The starting design is a nanobody (VHH) directed at a DUF5655 domain-containing protein from the Terrabacteria group. It sits against a mostly helical face of the target, using its framework as well as its CDR loops. Nothing here is a binding measurement: both the structures and the outcomes are computed predictions.

Target sequence: MSNTNKMIGHFEDKPATQLFYEQVDDGVSHLPGGKKEVHAQASYAVKRKFLWMWAYEQTADGTLYLTVLLDEKWNHPQLHSITQVSANRWNHHVVIKDLESAQSEWLKELLQKGYLFAKK

Starting design: QVQLQESGGGLVQAGGSLRLSCKASGITLSKFLMTWYRQAPGKERELVALITPDGFTSTVDSVKGRFTISRDNVQNTVYLEMNNLKPEDTAVYYCNAYSSKDRVRYWGQGTQVTVSS

The two are predicted to dock like this:
């Protein structure tokens, strides 16, 4: 059973999740060279994808999931987890459940690192 | 005609308290994501607190434990209770109503909060 709680990249019925998404999206969608696609996730790229955002269809409002791909392992206590996906590639997983996290300086730093990696 | 009217701002000494009100007309507040924003001189407008239609609340770290958002559905009013105020809380505070289903957003005109040292 793969999928009783489907990933979605749009949040019309989840107003708090939508607001958290807008905080992150506002910070990245106008960056030079950036491209955005929305399917099962909202994804962002420059020369390569570096940010994915989503929610789960059946999860209560107020949770936003995101992953930032870097070419380095960047440790921070607020990260949910870090997964190495290849020799020089790490996915940094974040779960946003509050305004503090959505507007945090550590998240802005992670997003900037992702953008700089995606430009290479 | 939709209106959001903030009130309750003013001048207060550091360590003091204020309660801001945001009274709505033309909409039913309990159907909207209600937020408080603030804008200090020379800075961008920032989120402070939110309350969802089903009552979930969240605040930003800088005001956590000091500010509480609440809603009175009978009076169609959202409140921001601000305790232990600091000079850095000085700003114009704005109420915002958002419906993601209807893709509509309303702003109040703001109320000034000034915290003196």
């Amino acid at each position: 059973m793969s999928n009783t709680n489907k990933m979605i990249g749009h949040f019309e019925d989840k107003p708090a999740t939508q607001l958290f998404y807008e905080q992150v999206d506002d910070g990245v969608s106008h960056l030079p060279g950036g491209k955005k696609e929305v399917h099962a996730q909202a994804s962002y790229a420059v020369k390569r994808k570096f940010l994915w955002m989503w929610a789960y269809e059946q999860t209560a409002d107020g949770t936003l999931y995101l992953t930032v791909l870097l070419d380095e392992k960047w440790n921070h206590p607020q990260l949910h987890s870090i997964t190495q996906v290849s020799a020089n590639r790490w996915n940094h997983h974040v779960v946003i459940k509050d305004l503090e996290s959505a507007q945090s300086e550590w998240l802005k730093e992670l997003l900037q690192k992702g953008y700089l990696f995606a430009k290479k | 005609q939709v209106q959001l009217q903030e009130s309750g701002g003013g001048l207060v000494q550091a360590g003091g308290s204020l309660r801001l009100s945001c009274k709505a007309s033309g909409i039913t507040l309990s159907k909207f994501l209600m937020t408080w924003y603030r804008q200090a001189p020379g800075k961008e407008r920032e989120l402070v607190a939110l309350i969802t239609p089903d009552g979930f609340t969240s605040t930003v770290d800088s005001v956590k434990g000091r500010f509480t958002i609440s809603r009175d559905n009978v009076q169609n009013t959202v409140y921001l209770e601000m305790n232990n105020l600091k000079p850095e809380d000085t700003a114009v505070y704005y109420c915002n109503a958002y419906s993601s289903k209807d893709r509509v957003r309303y702003w109040g005109q703001g109320t000034q909060v000034t915290v003196s040292s």

Residues are numbered sequentially along each chain, not by an antibody scheme. The binder's L33, L47, L50 and V60 cover a largely hydrophobic patch that includes target P15, L19, F20 and L99. Binder S58 hydrogen-bonds to the backbone of target L99, while binder K64 forms a salt bridge with target E100, which also lies near the like-charged binder D61. In CDR3, Y98 and R105 meet target E22, and S100 meets target E12.

Each design makes one replacement in the template, the best design so far. Replacements always refer to the binder.

## Design 1: Y98R

Would the Y98R variant be expected to bind the target less well than the starting template?

Result: No; better binding is predicted. The CDR3 tyrosine lies against target Q18 and hydrogen-bonds to target E22. Arginine gives up the Q18 contact but forms a salt bridge with E22, and binder S58 gains contact with target L99. A positive charge probably suits the glutamate better than a neutral hydroxyl does. Y98R enters the template.

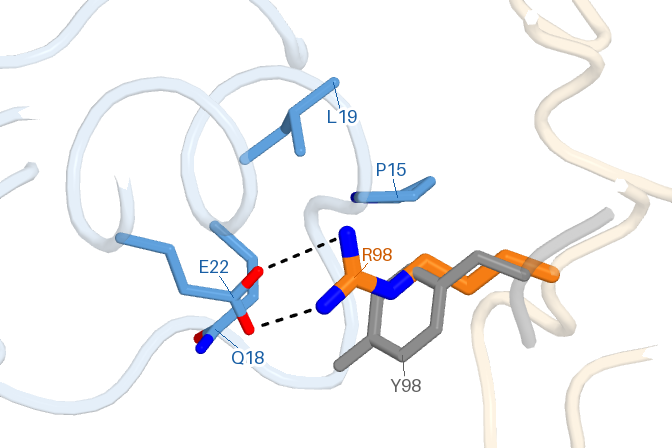
Y98R beside target P15, Q18, L19 and E22, with the old side chain gray, the new one orange and target residues blue. These views use one predicted model apiece and draw its polar contacts as dashes; the discussion ignores those that don't recur across predictions.

## Design 2: S100G

Would dropping S100G from the panel mean missing a design predicted to bind better?

Result: Yes, keep it; it is predicted to bind better. In the template this CDR3 serine rests on target P15, whereas glycine only grazes target E12, D13 and P15. Elsewhere, binder L33 gains contact with target A16, and binder K64 packs against target E100. Removing the side chain may let the loop settle more comfortably. The template now carries Y98R and S100G.

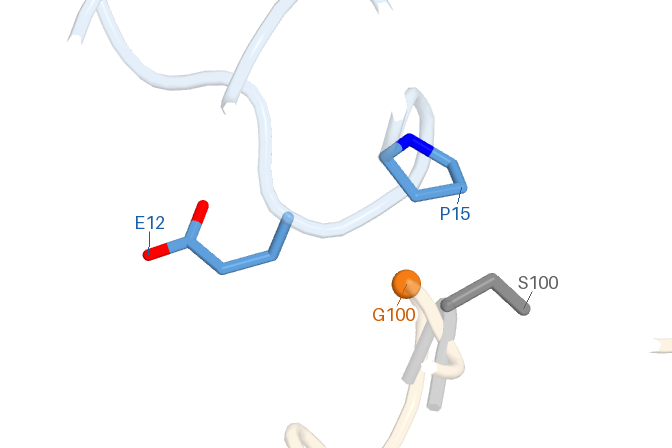
S100G near target E12 and P15.

## Design 3: G100D

Would the G100D variant be preferred over the template for engaging the target?

Result: No, the template is predicted to bind far better. Aspartate presses against target D13 and P15, which glycine only brushes. The likely cost is crowding, together with a negative charge beside the target's acidic E12 and D13.

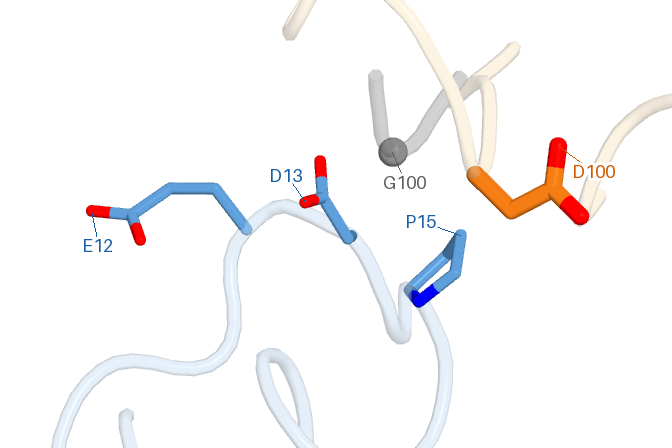
G100D with target E12, D13 and P15.

## Design 4: T35M

Does T35M strengthen or weaken the predicted complex?

Result: It weakens it greatly in the model. At this CDR1 position, threonine and methionine alike make only marginal contact with target L19. Binder L47 gains target L99, but binder L33, L47 and L50 lose target A16, Q23 and F20, respectively. The longer side chain may disturb how these leucines sit.

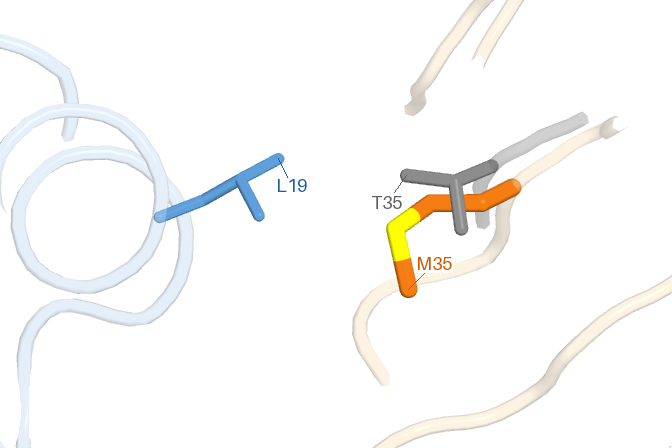
T35M next to target L19.

## Design 5: T59M

Is the T59M variant predicted to bind less well than the template?

Result: No, comparable binding is expected. Either side chain at this CDR2 position only skims target L99 and E100, so the extra hydrophobic length apparently finds nothing to grip. The template keeps T59.

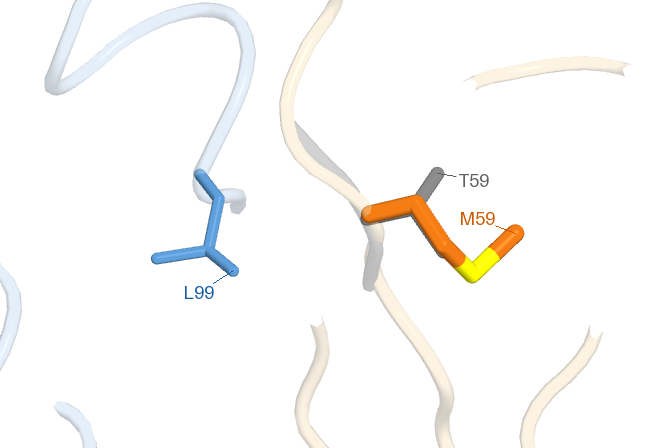
T59M near target L99.

## Design 6: F56R

Would leaving out F56R mean overlooking a design expected to bind better?

Result: No, it is predicted to bind about the same. The CDR2 phenylalanine has only glancing contact with target K97 and D98. Arginine hydrogen-bonds to the backbone of target D61, but such a bond at the rim may do little more than replace one with water. F56 stays.

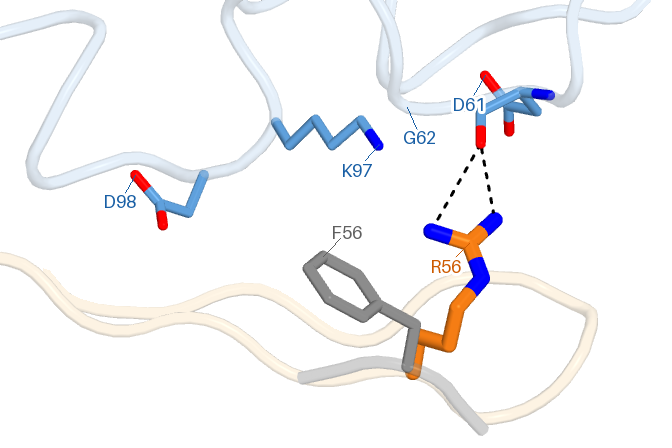
F56R among target D61, G62, K97 and D98.

## Design 7: S99M

For engaging the target, would S99M be preferred over the template?

Result: No, the template is expected to bind better. The CDR3 serine lightly touches target P15, methionine makes no lasting target contact, and binder L33 loses target A16. The effect may be indirect, but the contacts do not settle its cause.

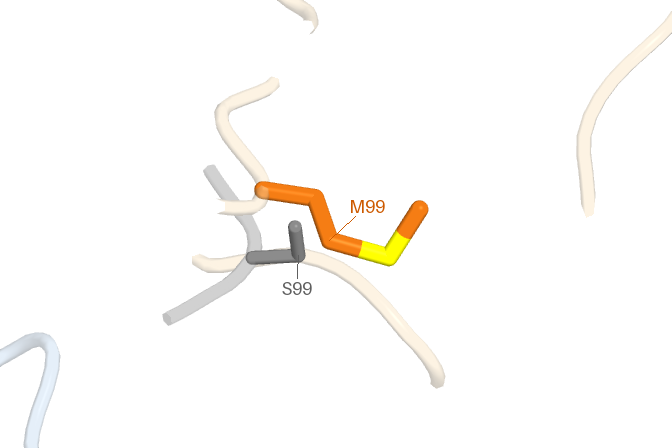
S99M, with no target residue close enough to be drawn.

## Design 8: S58W

Is the modelled complex strengthened or weakened by S58W?

Result: It is predicted to be much weaker. The CDR2 serine fits against target D98 and L99 and hydrogen-bonds to the L99 backbone. With tryptophan, the model cannot place the binder with confidence, so no new contacts can be trusted. A large ring probably cannot fit where the small hydroxyl does.

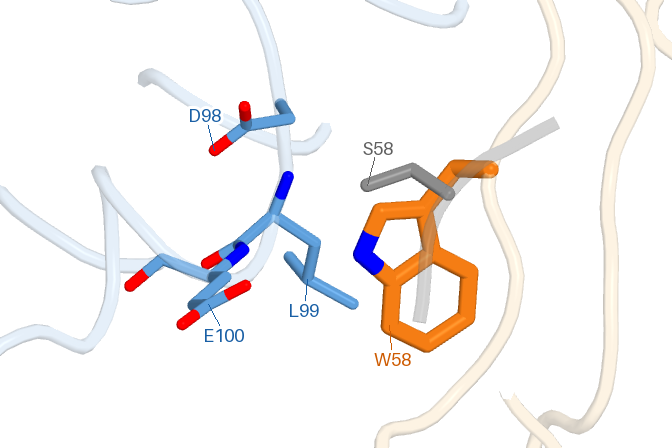
S58W with target D98, L99 and E100.

## Design 9: R98L

Is weaker binding predicted for R98L than for the template?

Result: Yes, far weaker binding is predicted. Arginine lies on target P15 and pairs with target E22, while leucine keeps only a faint touch on P15. Binder L33, L47 and L50 also lose target A16, Q23 and F20. This suggests that the salt bridge helps seat the wider interface, which a shorter, nonpolar side chain cannot do.

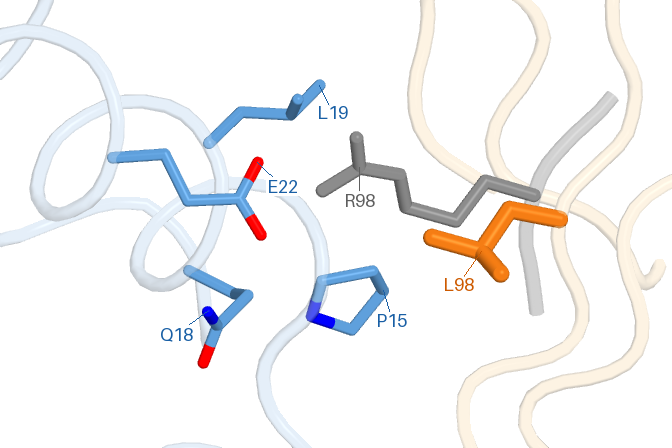
R98L beside target P15, Q18, L19 and E22.

## Design 10: S99R

If S99R were dropped from the panel, would a design with better predicted binding be missed?

Result: No, its predicted binding is about the same. Serine's light touch on target P15 disappears, and arginine finds no steady partner on the target. Since this long side chain is tolerated, size alone is unlikely to explain the methionine result. The template keeps S99.

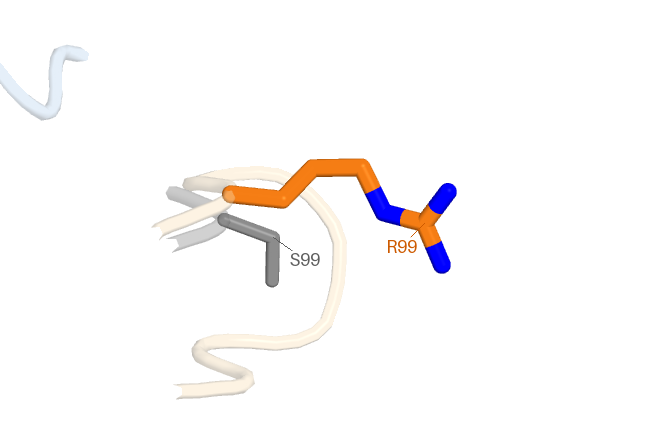
S99R, with no target residue near enough to be shown.

## Design 11: P53R

Would the P53R variant be preferred over the template?

Result: Yes, it is predicted to bind better. The CDR2 proline has no persistent target contact. Arginine forms salt bridges with target D13 and D61, hydrogen-bonds to the D13 backbone and lies against target P15. Binder G100 also gains a backbone-to-backbone hydrogen bond with D13, although binder K64 packs less closely on target E100. A long, positive side chain seems well suited to linking the two aspartates. P53R joins Y98R and S100G in the template.

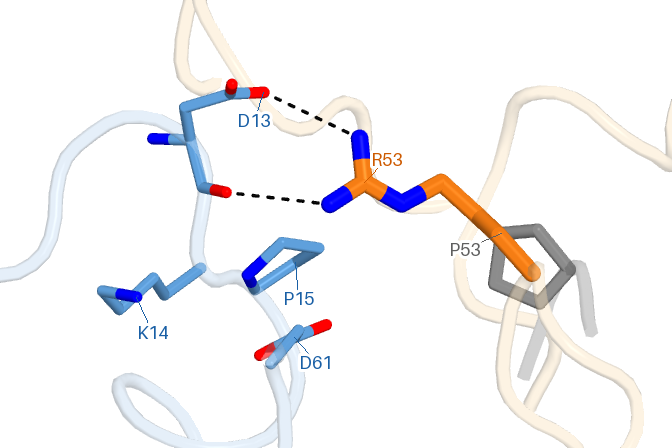
P53R with target D13, K14, P15 and D61.

## Design 12: F56E

Does F56E strengthen or weaken the complex in the model?

Result: It weakens the predicted complex greatly. Phenylalanine only brushes target K97, and the glutamate variant has no reliable placement on the target. Given that arginine is tolerated here, repulsion from target D61 and D98 is a plausible but unconfirmed explanation.

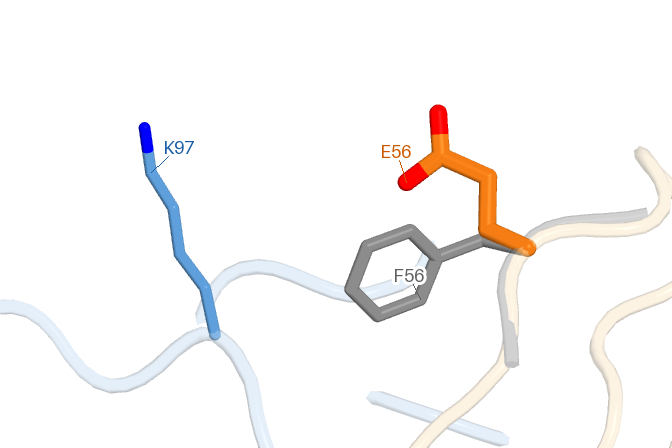
F56E near target K97, with the variant laid onto the earlier design's pose.

## Design 13: R98Y

Would R98Y, which restores the starting residue, be expected to bind less well than the template?

Result: Yes, much weaker binding is expected. Arginine now contacts target P15 and L19 as well as pairing with E22, and tyrosine retains only P15. Binder R53 loses its salt bridge to target D13, and binder G100 loses its backbone bond to the same residue. R98 therefore appears to support contacts beyond its own.

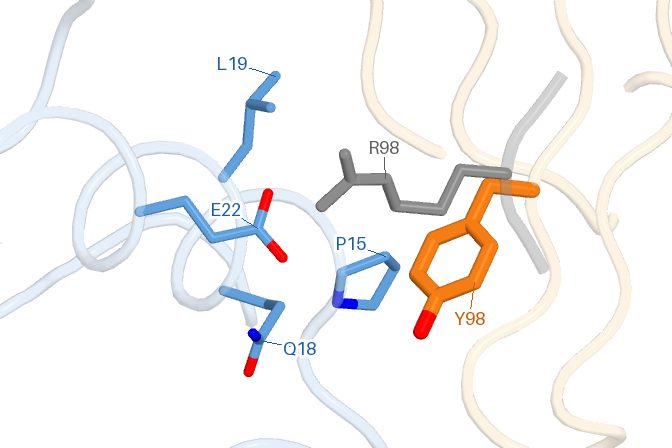
R98Y beside target P15, Q18, L19 and E22.

## Design 14: R53N

Would setting R53N aside mean missing a design predicted to bind better?

Result: No, drop it; predicted binding declines. Asparagine keeps none of arginine's contacts with target D13, P15 and D61, and the bond between binder G100 and target D13 goes too. Like proline, it probably lacks the reach and charge this site rewards.

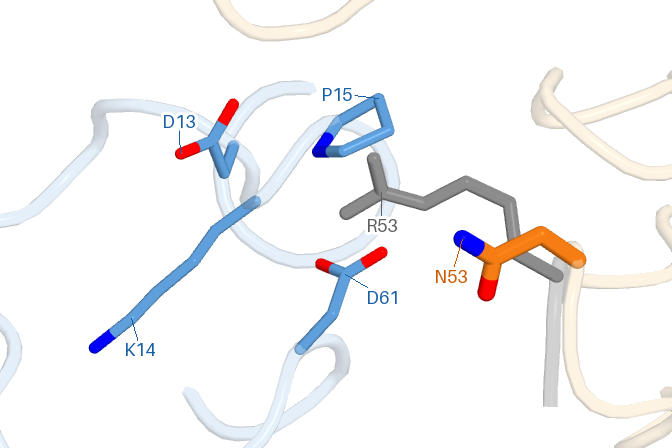
R53N with target D13, K14, P15 and D61.

## Design 15: R105D

Would R105D be preferred over the template for engaging the target?

Result: No; neither is predicted to bind better. The CDR3 arginine's salt bridge to target E22 is lost, aspartate makes no steady target contact, and binder R98 loses its contact with target L19. R98 still pairs with E22, which may make a second arginine dispensable. R105 stays in the template.

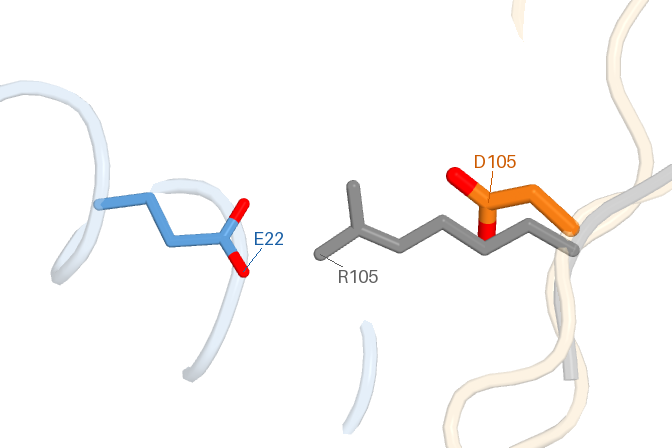
R105D near target E22.

## Design 16: K101S

Does K101S make the predicted complex stronger or weaker?

Result: Much weaker, according to the model. The CDR3 lysine lies against target D13. With serine, the binder adopts a different pose, in which this residue just grazes target H10 and V38. Lysine's length and charge may help position the loop, though the changed pose makes the cause hard to isolate.

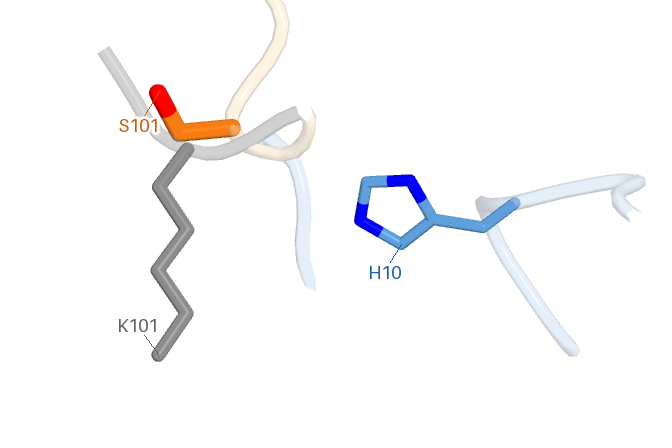
K101S near target H10, with the old binder laid onto the new pose.

## Design 17: G100R

Would the G100R variant be expected to bind less well than the template?

Result: Yes, far weaker binding is predicted. Glycine bonds to target D13 backbone to backbone. Arginine also hydrogen-bonds to that backbone and packs against D13, but binder R53 loses its hydrogen bond and salt bridge to D13 and its contact with target P15. Serine, aspartate and arginine all fare worse than glycine, suggesting that room or backbone flexibility matters more here than charge.

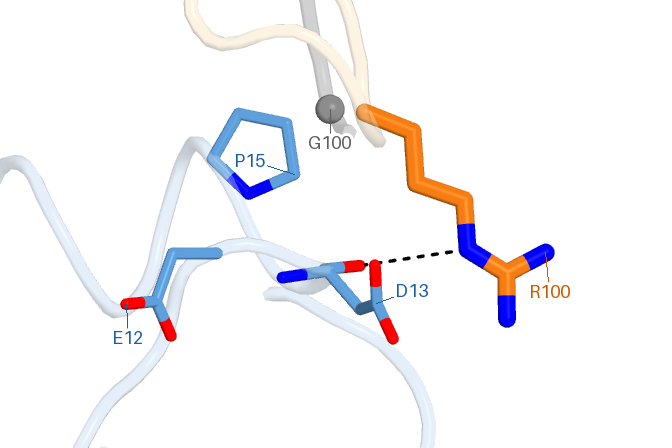
G100R with target E12, D13 and P15.

## What this target wants

The best design overall is design 11, carrying Y98R, S100G and P53R. Its interface is modelled with confidence, and it is predicted to bind far better than the starting design.

Final design: QVQLQESGGGLVQAGGSLRLSCKASGITLSKFLMTWYRQAPGKERELVALITRDGFTSTVDSVKGRFTISRDNVQNTVYLEMNNLKPEDTAVYYCNARSGKDRVRYWGQGTQVTVSS

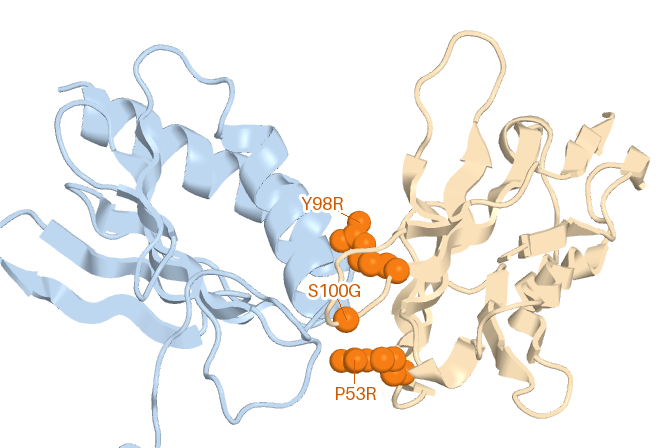
The whole final complex, with the target pale blue, the binder pale orange and the side chains that differ from the start as orange spheres.

The predictions favor a hydrophobic center flanked by well-placed positive charges. Binder L33, L47, L50 and V60 cover target P15, A16, L19, F20 and L99, although none of these four binder residues is tested by replacement. Around them, the model prefers arginine at binder position 98 for target E22, arginine at 53 for target D13 and D61, and lysine at 101 beside target D13. Binder K64 pairs with target E100, but is also untested.

Close to the target's backbone, small residues are favored: glycine at binder position 100 and serine at 58. The predictions argue against a side chain at 100, bulk at 35 or 58, a negative charge at 56 and methionine at 99. Positive charge does not help everywhere: arginine at 56 or 99 brings no predicted gain, and R105 can be replaced at little predicted cost. It appears to pay where it reaches a target carboxylate that needs a partner, without displacing its neighbors.